# Mutating a minibinder against tRNA-specific adenosine deaminase

The target is tRNA-specific adenosine deaminase.

Target sequence: MDDQYFMKQALAEARKAFDAGEVPIGAVVVLNGRIIGRGYNQVEMLNDCTAHAEMIALTAAFNTLSSKYLMDATLYVTVEPCLMCAGALYWSKIGRIVYAAPDDKNSYRRATGATSPFHPKTKLEEGPGKEESLTLMKSFFSSRRK

Starting binder sequence: GKKKKKISLRMLRQMYYLSDALKRLKLPKKKAVKIFREFKKEVLKSVEKNGMDIEEAEKRFEELEEKLKS

A model of the two together, with the target as the first chain:
């Protein structure tokens, strides 16, 4: 299974967020070809500003592994991470981060400029699914404007 | 006395992780403190909405904020 397959799984999580009235961001953590954690944005549902898709997926992955770092794992996330999530991802030692859509307004880049907040060995890559991710985000925010 | 829930482990970890990231990035101190205070406002709203110990959360934020200023 490849990046396209796993990003489709992250996008399925994002659609769950959309259906729940949440900002439609989804994530999966993959190790050895298997999803070991998944999550979608639940900020409104939990009344918790830290309940981002990446954080939920990362927590589930650690629970699955119980005692391992994520050095060989890949996070697939539908939108570029914010600085809060980048901080957590640093300590996870995640091997790859693959995002579908950039986020000029809310990503870590708004704080850091050129400086990376990720672990030096972490690879950050734009992957497939950009058009689907952007469409879902656009649909969500358009419906809230009325 | 009225008993409040403890601040969630996720919130505590994210307070630390963000503070640590801001220190590692070597941002101008004013910018780092501003970003951290914006996050603090959102977390305190979440703490209040969930009936959690807001005094504990404020104390933890103050400790981390002082480390950003030093």
């Amino acid at each position: 299974m490849d990046d396209q397959y796993f990003m489709k799984q992250a996008l399925a999580e994002a659609r769950k967020a959309f259906d729940a009235g949440e900002v439609p961001i989804g994530a999966v953590v993959v190790l050895n070809g298997r999803i070991i954690g998944r999550g979608y944005n639940q900020v409104e549902m939990l009344n918790d500003c830290t309940a981002h898709a990446e954080m939920i997926a990362l927590t589930a992955a650690f629970n699955t592994l119980s005692s391992k770092y994520l050095m060989d794992a890949t996070l697939y996330v539908t939108v570029e991470p914010c600085l809060m999530c980048a901080g957590a991802l640093y300590w996870s030692k995640i091997g790859r981060i693959v995002y579908a859509a950039p986020d000029d307004k809310n990503s870590y880049r708004r704080a850091t400029g050129a400086t990376s907040p990720f672990h030096p060995k972490t690879k950050l890559e734009e992957g497939p699914g950009k058009e689907e991710s952007l469409t879902l985000m656009k649909s969500f925010f358009s419906s809230r404007r009325k | 006395g009225k008993k409040k829930k403890k601040i969630s482990l996720r919130m505590l970890r994210q307070m630390y992780y963000l503070s640590d990231a801001l220190k590692r990035l070597k941002l101008p101190k004013k910018k780092a403190v501003k970003i951290f205070r914006e996050f603090k406002k959102e977390v305190l709203k979440s703490v209040e909405k969930n009936g959690m110990d807001i005094e504990e959360a404020e104390k933890r934020f103050e400790e981390l904020e002082e480390k950003l200023k030093s």

Every structure and binding outcome here is a computational prediction, not a measurement.

## 1. L22Y

Checked in silico, L22Y looks like a large downgrade to binding. In the binder's first helix, L22 packs against the target's L83. Tyrosine keeps that contact, but binder residues R10, L25 and K31 each lose some of their hold on the target. The bulkier ring may shift how the binder sits. The starting design remains our template, the best sequence so far.

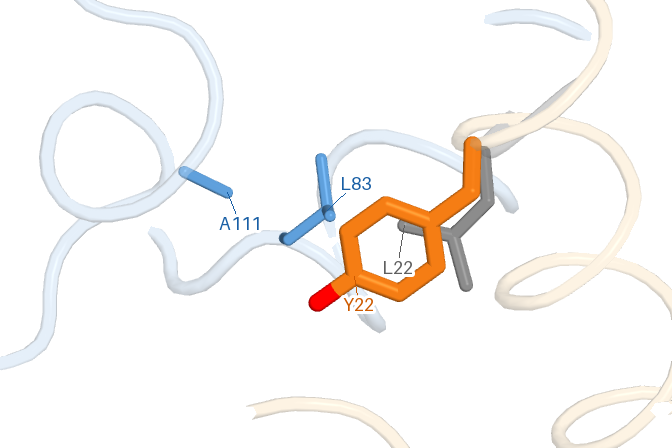
L22Y with target residues L83 and A111, showing the old side chain in gray, the new one in orange and the target's residues in blue. Here and below, any dashes link polar atoms that lie close in one sampled model; the text goes by what most predictions agree on, which may be fewer bonds.

## 2. L9A, Y16F, L27I and E42D

There is reason to expect that L9A, Y16F, L27I and E42D together strengthen binding. F16, in the first helix, packs on the target's W91, where tyrosine made no steady contact. In the following loop, L27 only grazed target A111, whereas I27 rests against A111 and T112. D42 keeps its contact with target C49, and position 9 stays off the interface.

The added hydrophobic packing is a plausible explanation, though no single mutation can take the credit. All four enter the template.

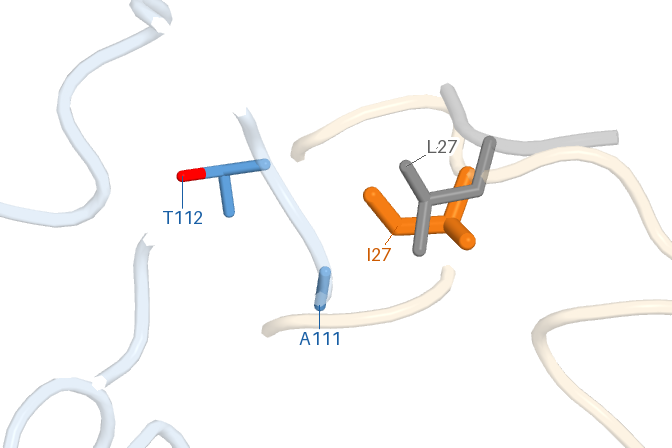
L27I with target residues A111 and T112.

## 3. M11I

Think of M11I as a neutral mutation for predicted binding. Both side chains lie against the target's D48, suggesting that this first-helix position tolerates a branched shape. The binder's neighboring R10 loses a hydrogen bond to target T50 at no evident cost. The template keeps M11.

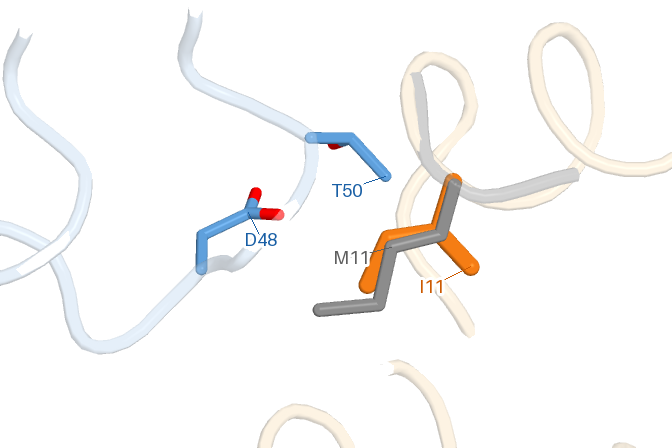
M11I with target residues D48 and T50.

## 4. Q14F, L22F, K31M and F39L

With Q14F, L22F, K31M and F39L, predicted binding weakens sharply. Q14 packs on target T50, M55 and M84 and hydrogen-bonds to the M84 backbone. Phenylalanine loses that bond and trades M55 for H52, while F22 stays on target L83. In the second helix, M31 replaces a hydrogen bond to the target's R110 backbone with packing on A111, and L39 no longer reaches T50.

The ring at 22 is a suspect, given L22Y, but any of the four could contribute. None is kept.

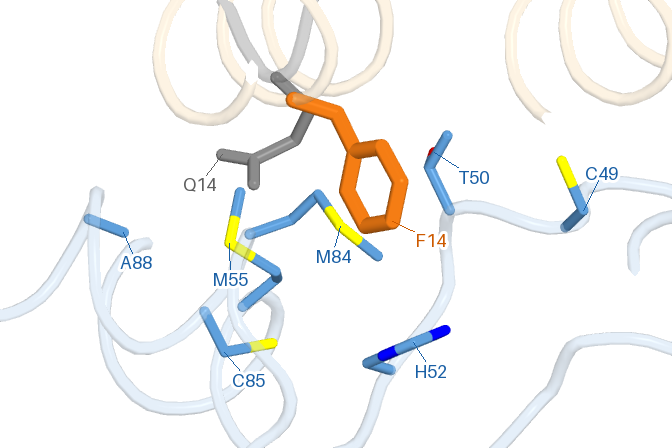
Q14F among target residues including T50, H52, M55 and M84.

## 5. Q14S

Under Q14S, the binder's predicted affinity moves upward. Serine still touches target T50 and M84, but gives up M55 and the backbone hydrogen bond. Meanwhile, the binder's Y17 gains contact with M55, and its L18 with M84. A small residue at 14 may let these hydrophobic neighbors settle against the target's methionines. S14 joins the template.

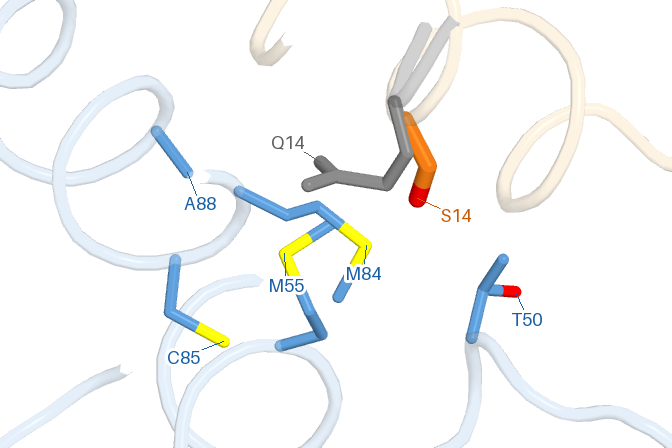
Q14S with target residues T50, M55, M84, C85 and A88.

## 6. L18H, L22Q, K31E and K49E

As a variant of the template, the mutant carrying L18H, L22Q, K31E and K49E is predicted to bind far more weakly. H18 and Q22 keep their contacts but put polar groups against the target's hydrophobic L83 and M84. E31 loses lysine's hydrogen bonds to the backbone of target R110 and A111, and E49 hardly reaches target N47. Burying polar groups and losing those bonds could both hurt. The template stands.

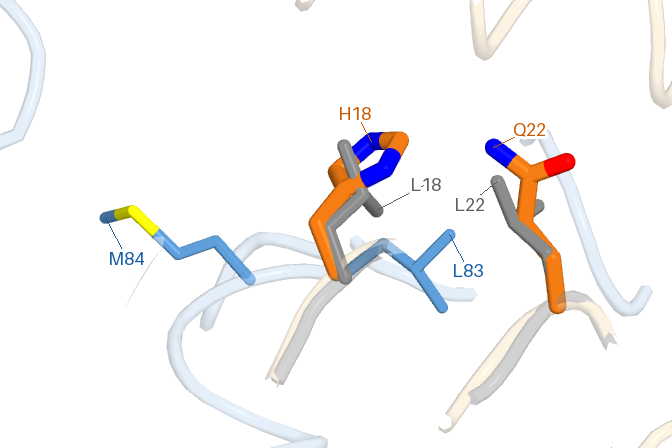
L18H and L22Q with target residues L83 and M84.

## 7. L25V

In silico, L25V looks like a wash for binding. At the end of the first helix, valine keeps leucine's contact with target P117 and picks up T112, which the binder's I27 gives up. A smaller aliphatic side chain seems sufficient here, and the template keeps L25.

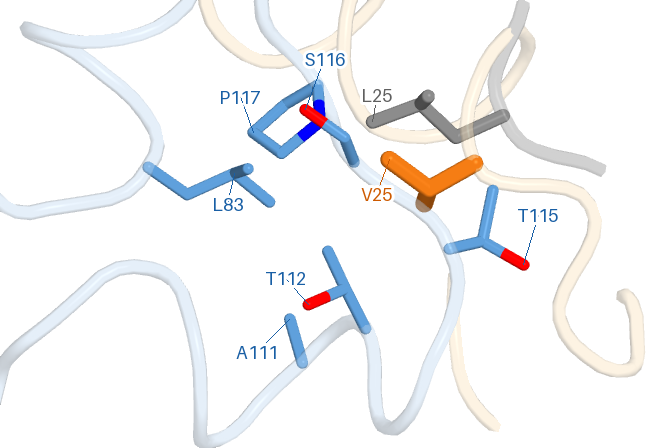
L25V with nearby target residues, including T112 and P117.

## 8. E55K

We can expect E55K to make binding neither stronger nor weaker. Position 55 lies in the binder's third helix, and neither side chain makes steady contact with the target. That probably explains why reversing the charge matters so little. E55 stays.

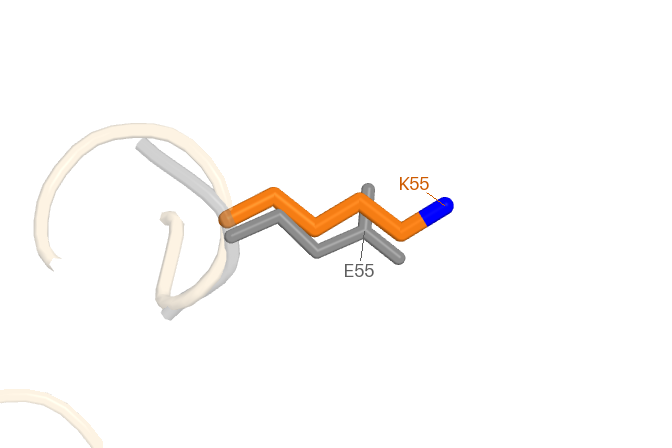
E55K, with no target residue close enough to be drawn.

## 9. S46L

Think of S46L as a downgrade to predicted binding. In the second helix, S46 packs on target D48 and hydrogen-bonds to the backbone of C49. Leucine touches N47, D48 and C49 but cannot form that bond with its side chain. This loop of the target appears to value a polar partner over extra hydrophobic contact. The template keeps S46.

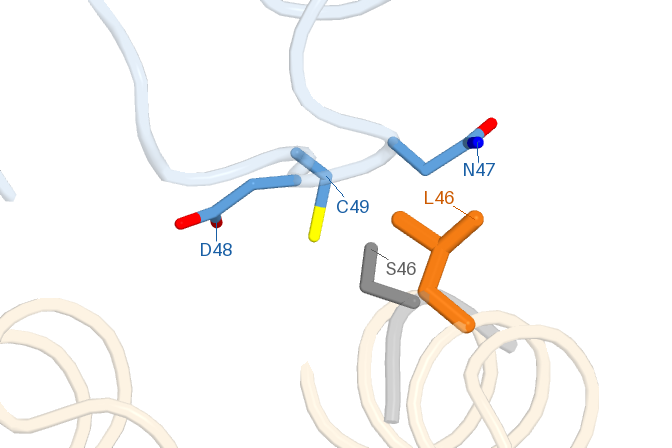
S46L with target residues N47, D48 and C49.

## 10. R13Y, L18R, L22M and K31A

With R13Y, L18R, L22M and K31A, modelled binding falls steeply. R18 brings a charge up to target L83 and loses M84, while M22 only brushes L83. A31 has no steady contact, and Y13 drops arginine's faint touch on target T59. Disrupting the leucine pair is a likely cause, though the loss of K31 cannot be separated from it. None is carried forward.

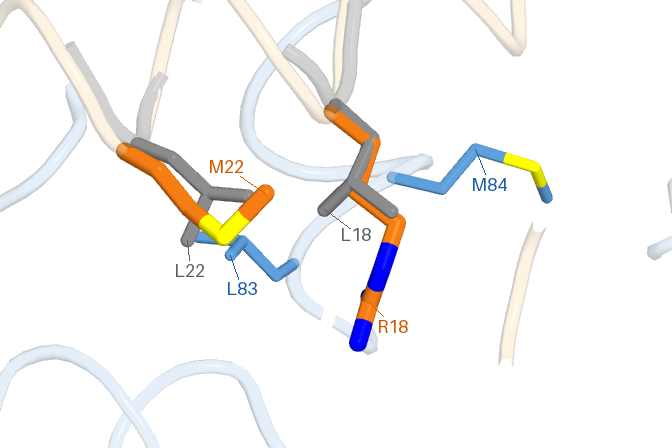
L18R and L22M with target residues L83 and M84.

## 11. L25Y

Under L25Y, computed affinity moves downward. Tyrosine keeps target P117, adds S116 and hydrogen-bonds to the P117 backbone. Elsewhere, the binder's I27 slides from target T112 to A111, and K31 loses its bond to A111. Similar losses were harmless with valine, so the contacts don't explain the drop well; the ring may simply be too bulky. L25 stays.

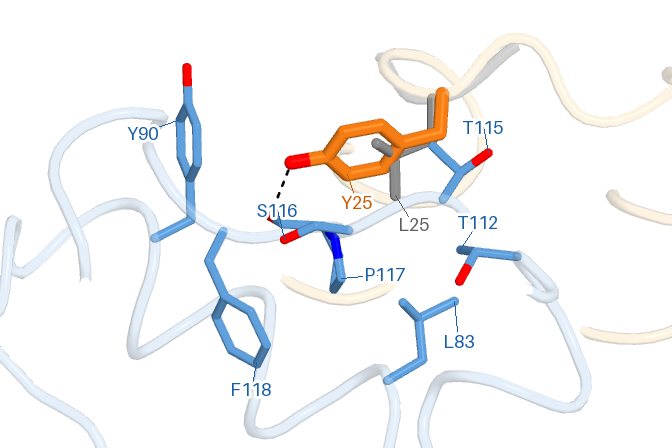
L25Y with nearby target residues, including T112, S116 and P117.

## 12. F16I, A21D, I27E and I35Q

Compared with the template, the F16I, A21D, I27E and I35Q mutant is a much weaker predicted binder. I16 loses target W91, and E27 and Q35 keep only a light touch on the target's A111 region. In the first helix, D21 gains a hydrogen bond to the target's G87 backbone but places a charge against L83, where alanine sat. Trading away so much hydrophobic packing probably outweighs that bond. The template is unchanged.

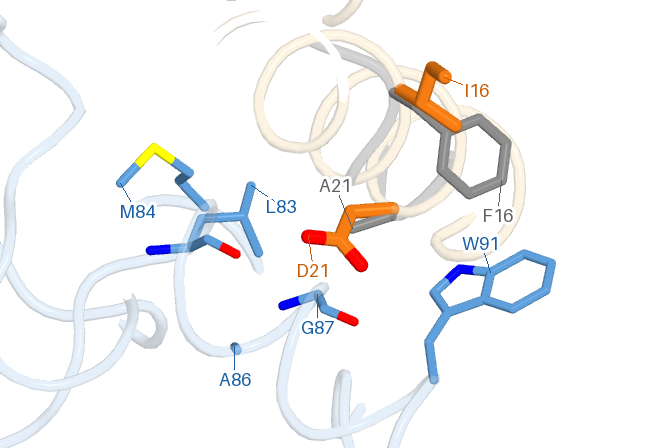
A21D and F16I with target residues including L83, G87 and W91.

## 13. R10K, S14W, I27T and E38P

Checked computationally, R10K, S14W, I27T and E38P look like a major downgrade to binding. K10 keeps the salt bridge to target D48 but loses arginine's packing. W14 reaches further, to target M55 and A88, while the binder's L18 and F39 both lose M84, which suggests crowding. T27 loses target T112. P38 removes a salt bridge to target R110 and may distort the second helix. With several possible culprits, all four are dropped.

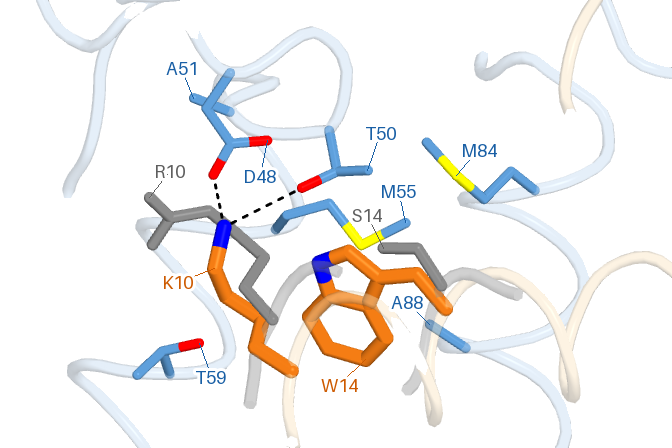
S14W and R10K with target residues including D48, T50, M55, M84 and A88.

## 14. E38D, K49L, L64Y and K67F

There is reason to expect that E38D, K49L, L64Y and K67F leave binding about where it was. The shorter D38 loses the salt bridge to target R110, so that bridge seems dispensable, at least in this combination. L49 packs on target N47 as lysine did, and third-helix positions 64 and 67 remain off the interface. The template stays as it is.

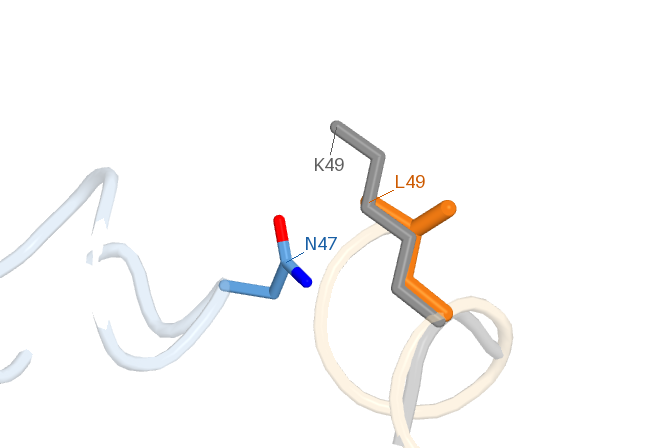
K49L with target residue N47.

## 15. K31R

Consider K31R a neutral mutation for predicted binding. Arginine loses lysine's packing on target A111 but keeps the hydrogen bonds to the R110 and A111 backbone. Either long, positive side chain seems able to reach those carbonyls. K31 is retained.

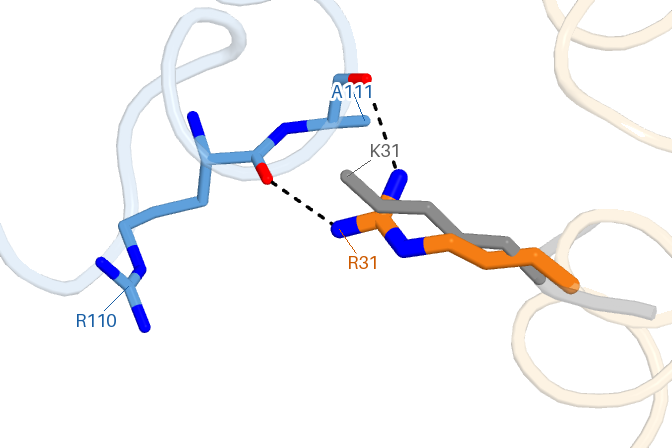
K31R with target residues R110 and A111.

## 16. S46D

With S46D, predicted binding holds steady. Aspartate preserves the hydrogen bond to the target's C49 backbone, still packs on D48 and adds N47. The binder's N50 loses its bond to target L46, as it did with S46L, so the C49 bond is the likelier difference between those mutants. The template keeps serine.

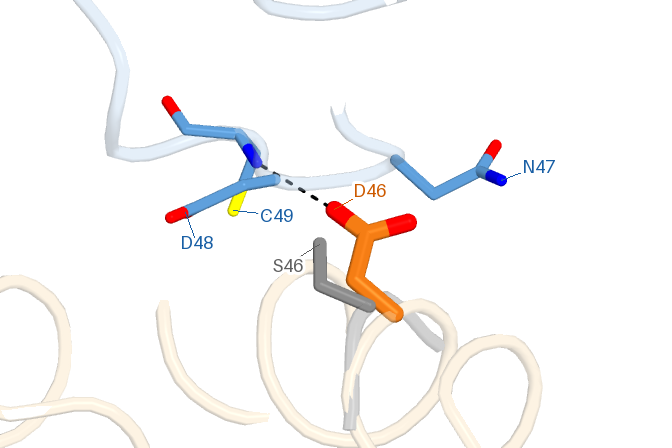
S46D with target residues N47, D48 and C49.

## 17. D20V, I27H, S46N and K49Y

Under D20V, I27H, S46N and K49Y, expected affinity drops a long way. In the first helix, V20 adds packing on target Y90 but loses aspartate's hydrogen bond to W91. H27 swaps packing on target T112 for a bond to the A111 backbone. N46 and Y49 both touch target N47, but N46 loses D48 and the C49 bond, so polarity alone does not preserve serine's contacts. These losses may add up, and none of the mutations is kept.

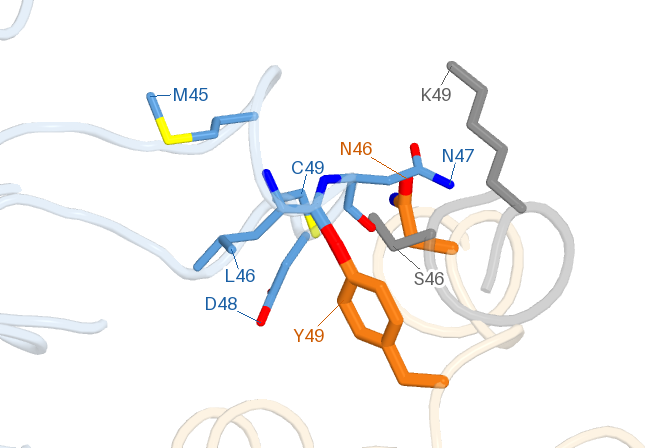
S46N and K49Y with target residues M45, L46, N47, D48 and C49.

## 18. M11K, F16V, R24L and I27H

As a variant of the template, the M11K, F16V, R24L and I27H mutant is predicted to be a far weaker binder. K11 gains a salt bridge to target D48, but V16 loses W91. L24 stays on target Y90 without arginine's hydrogen bond to the P117 backbone, and H27 again trades T112 for A111. The binder's S46 also lets go of D48 and C49. The new salt bridge apparently cannot offset these losses, and the template stands.

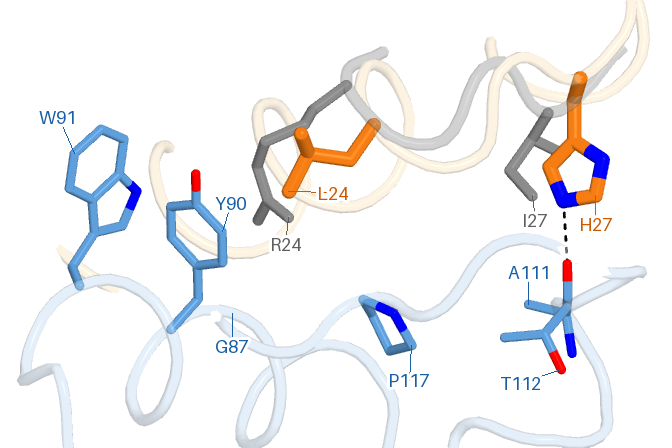
R24L and I27H with target residues including Y90, A111, T112 and P117.

## What this target wants

The best design is mutant 5, carrying L9A, Q14S, Y16F, L27I and E42D. It is predicted to bind far better than the starting design, with a confidently modelled interface.

Final binder sequence: GKKKKKISARMLRSMFYLSDALKRLKIPKKKAVKIFREFKKDVLKSVEKNGMDIEEAEKRFEELEEKLKS

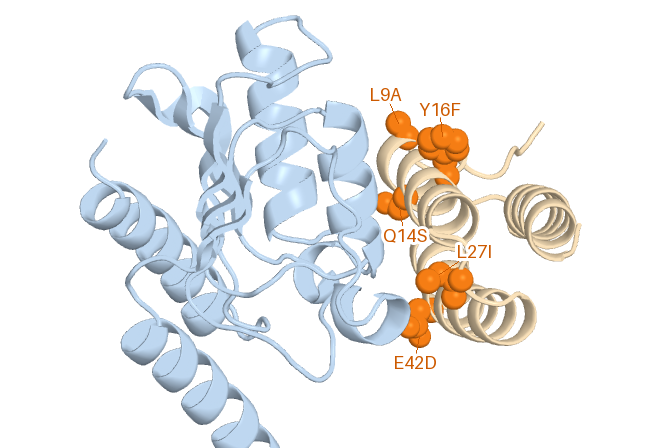
The final complex, with the target in pale blue, the binder in pale orange and side chains that differ from the start as orange spheres.

The predictions favor a hydrophobic center, with binder residues L18, A21, L22 and F39 covering target L83 and M84, and F16 and Y17 against W91. Position 14 does best small, as serine. Position 25 accepts leucine or valine, and isoleucine appears to suit 27, although it was never tested alone.

Around that center, the models favor polar partners: serine or aspartate at binder position 46 for the target's C49 backbone, and lysine or arginine at 31 for the R110 and A111 backbone. The best design also pairs its R10, D20 and R24 with target D48, W91 and P117, respectively. The third-helix positions tried seem to matter little.

The clearest things to avoid, by these predictions, are tyrosine at 22 or 25 and leucine at 46. Large rings at 14 and polar or charged residues at 18, 21, 22 or 27 also look unfavorable, though that evidence comes only from combined mutations.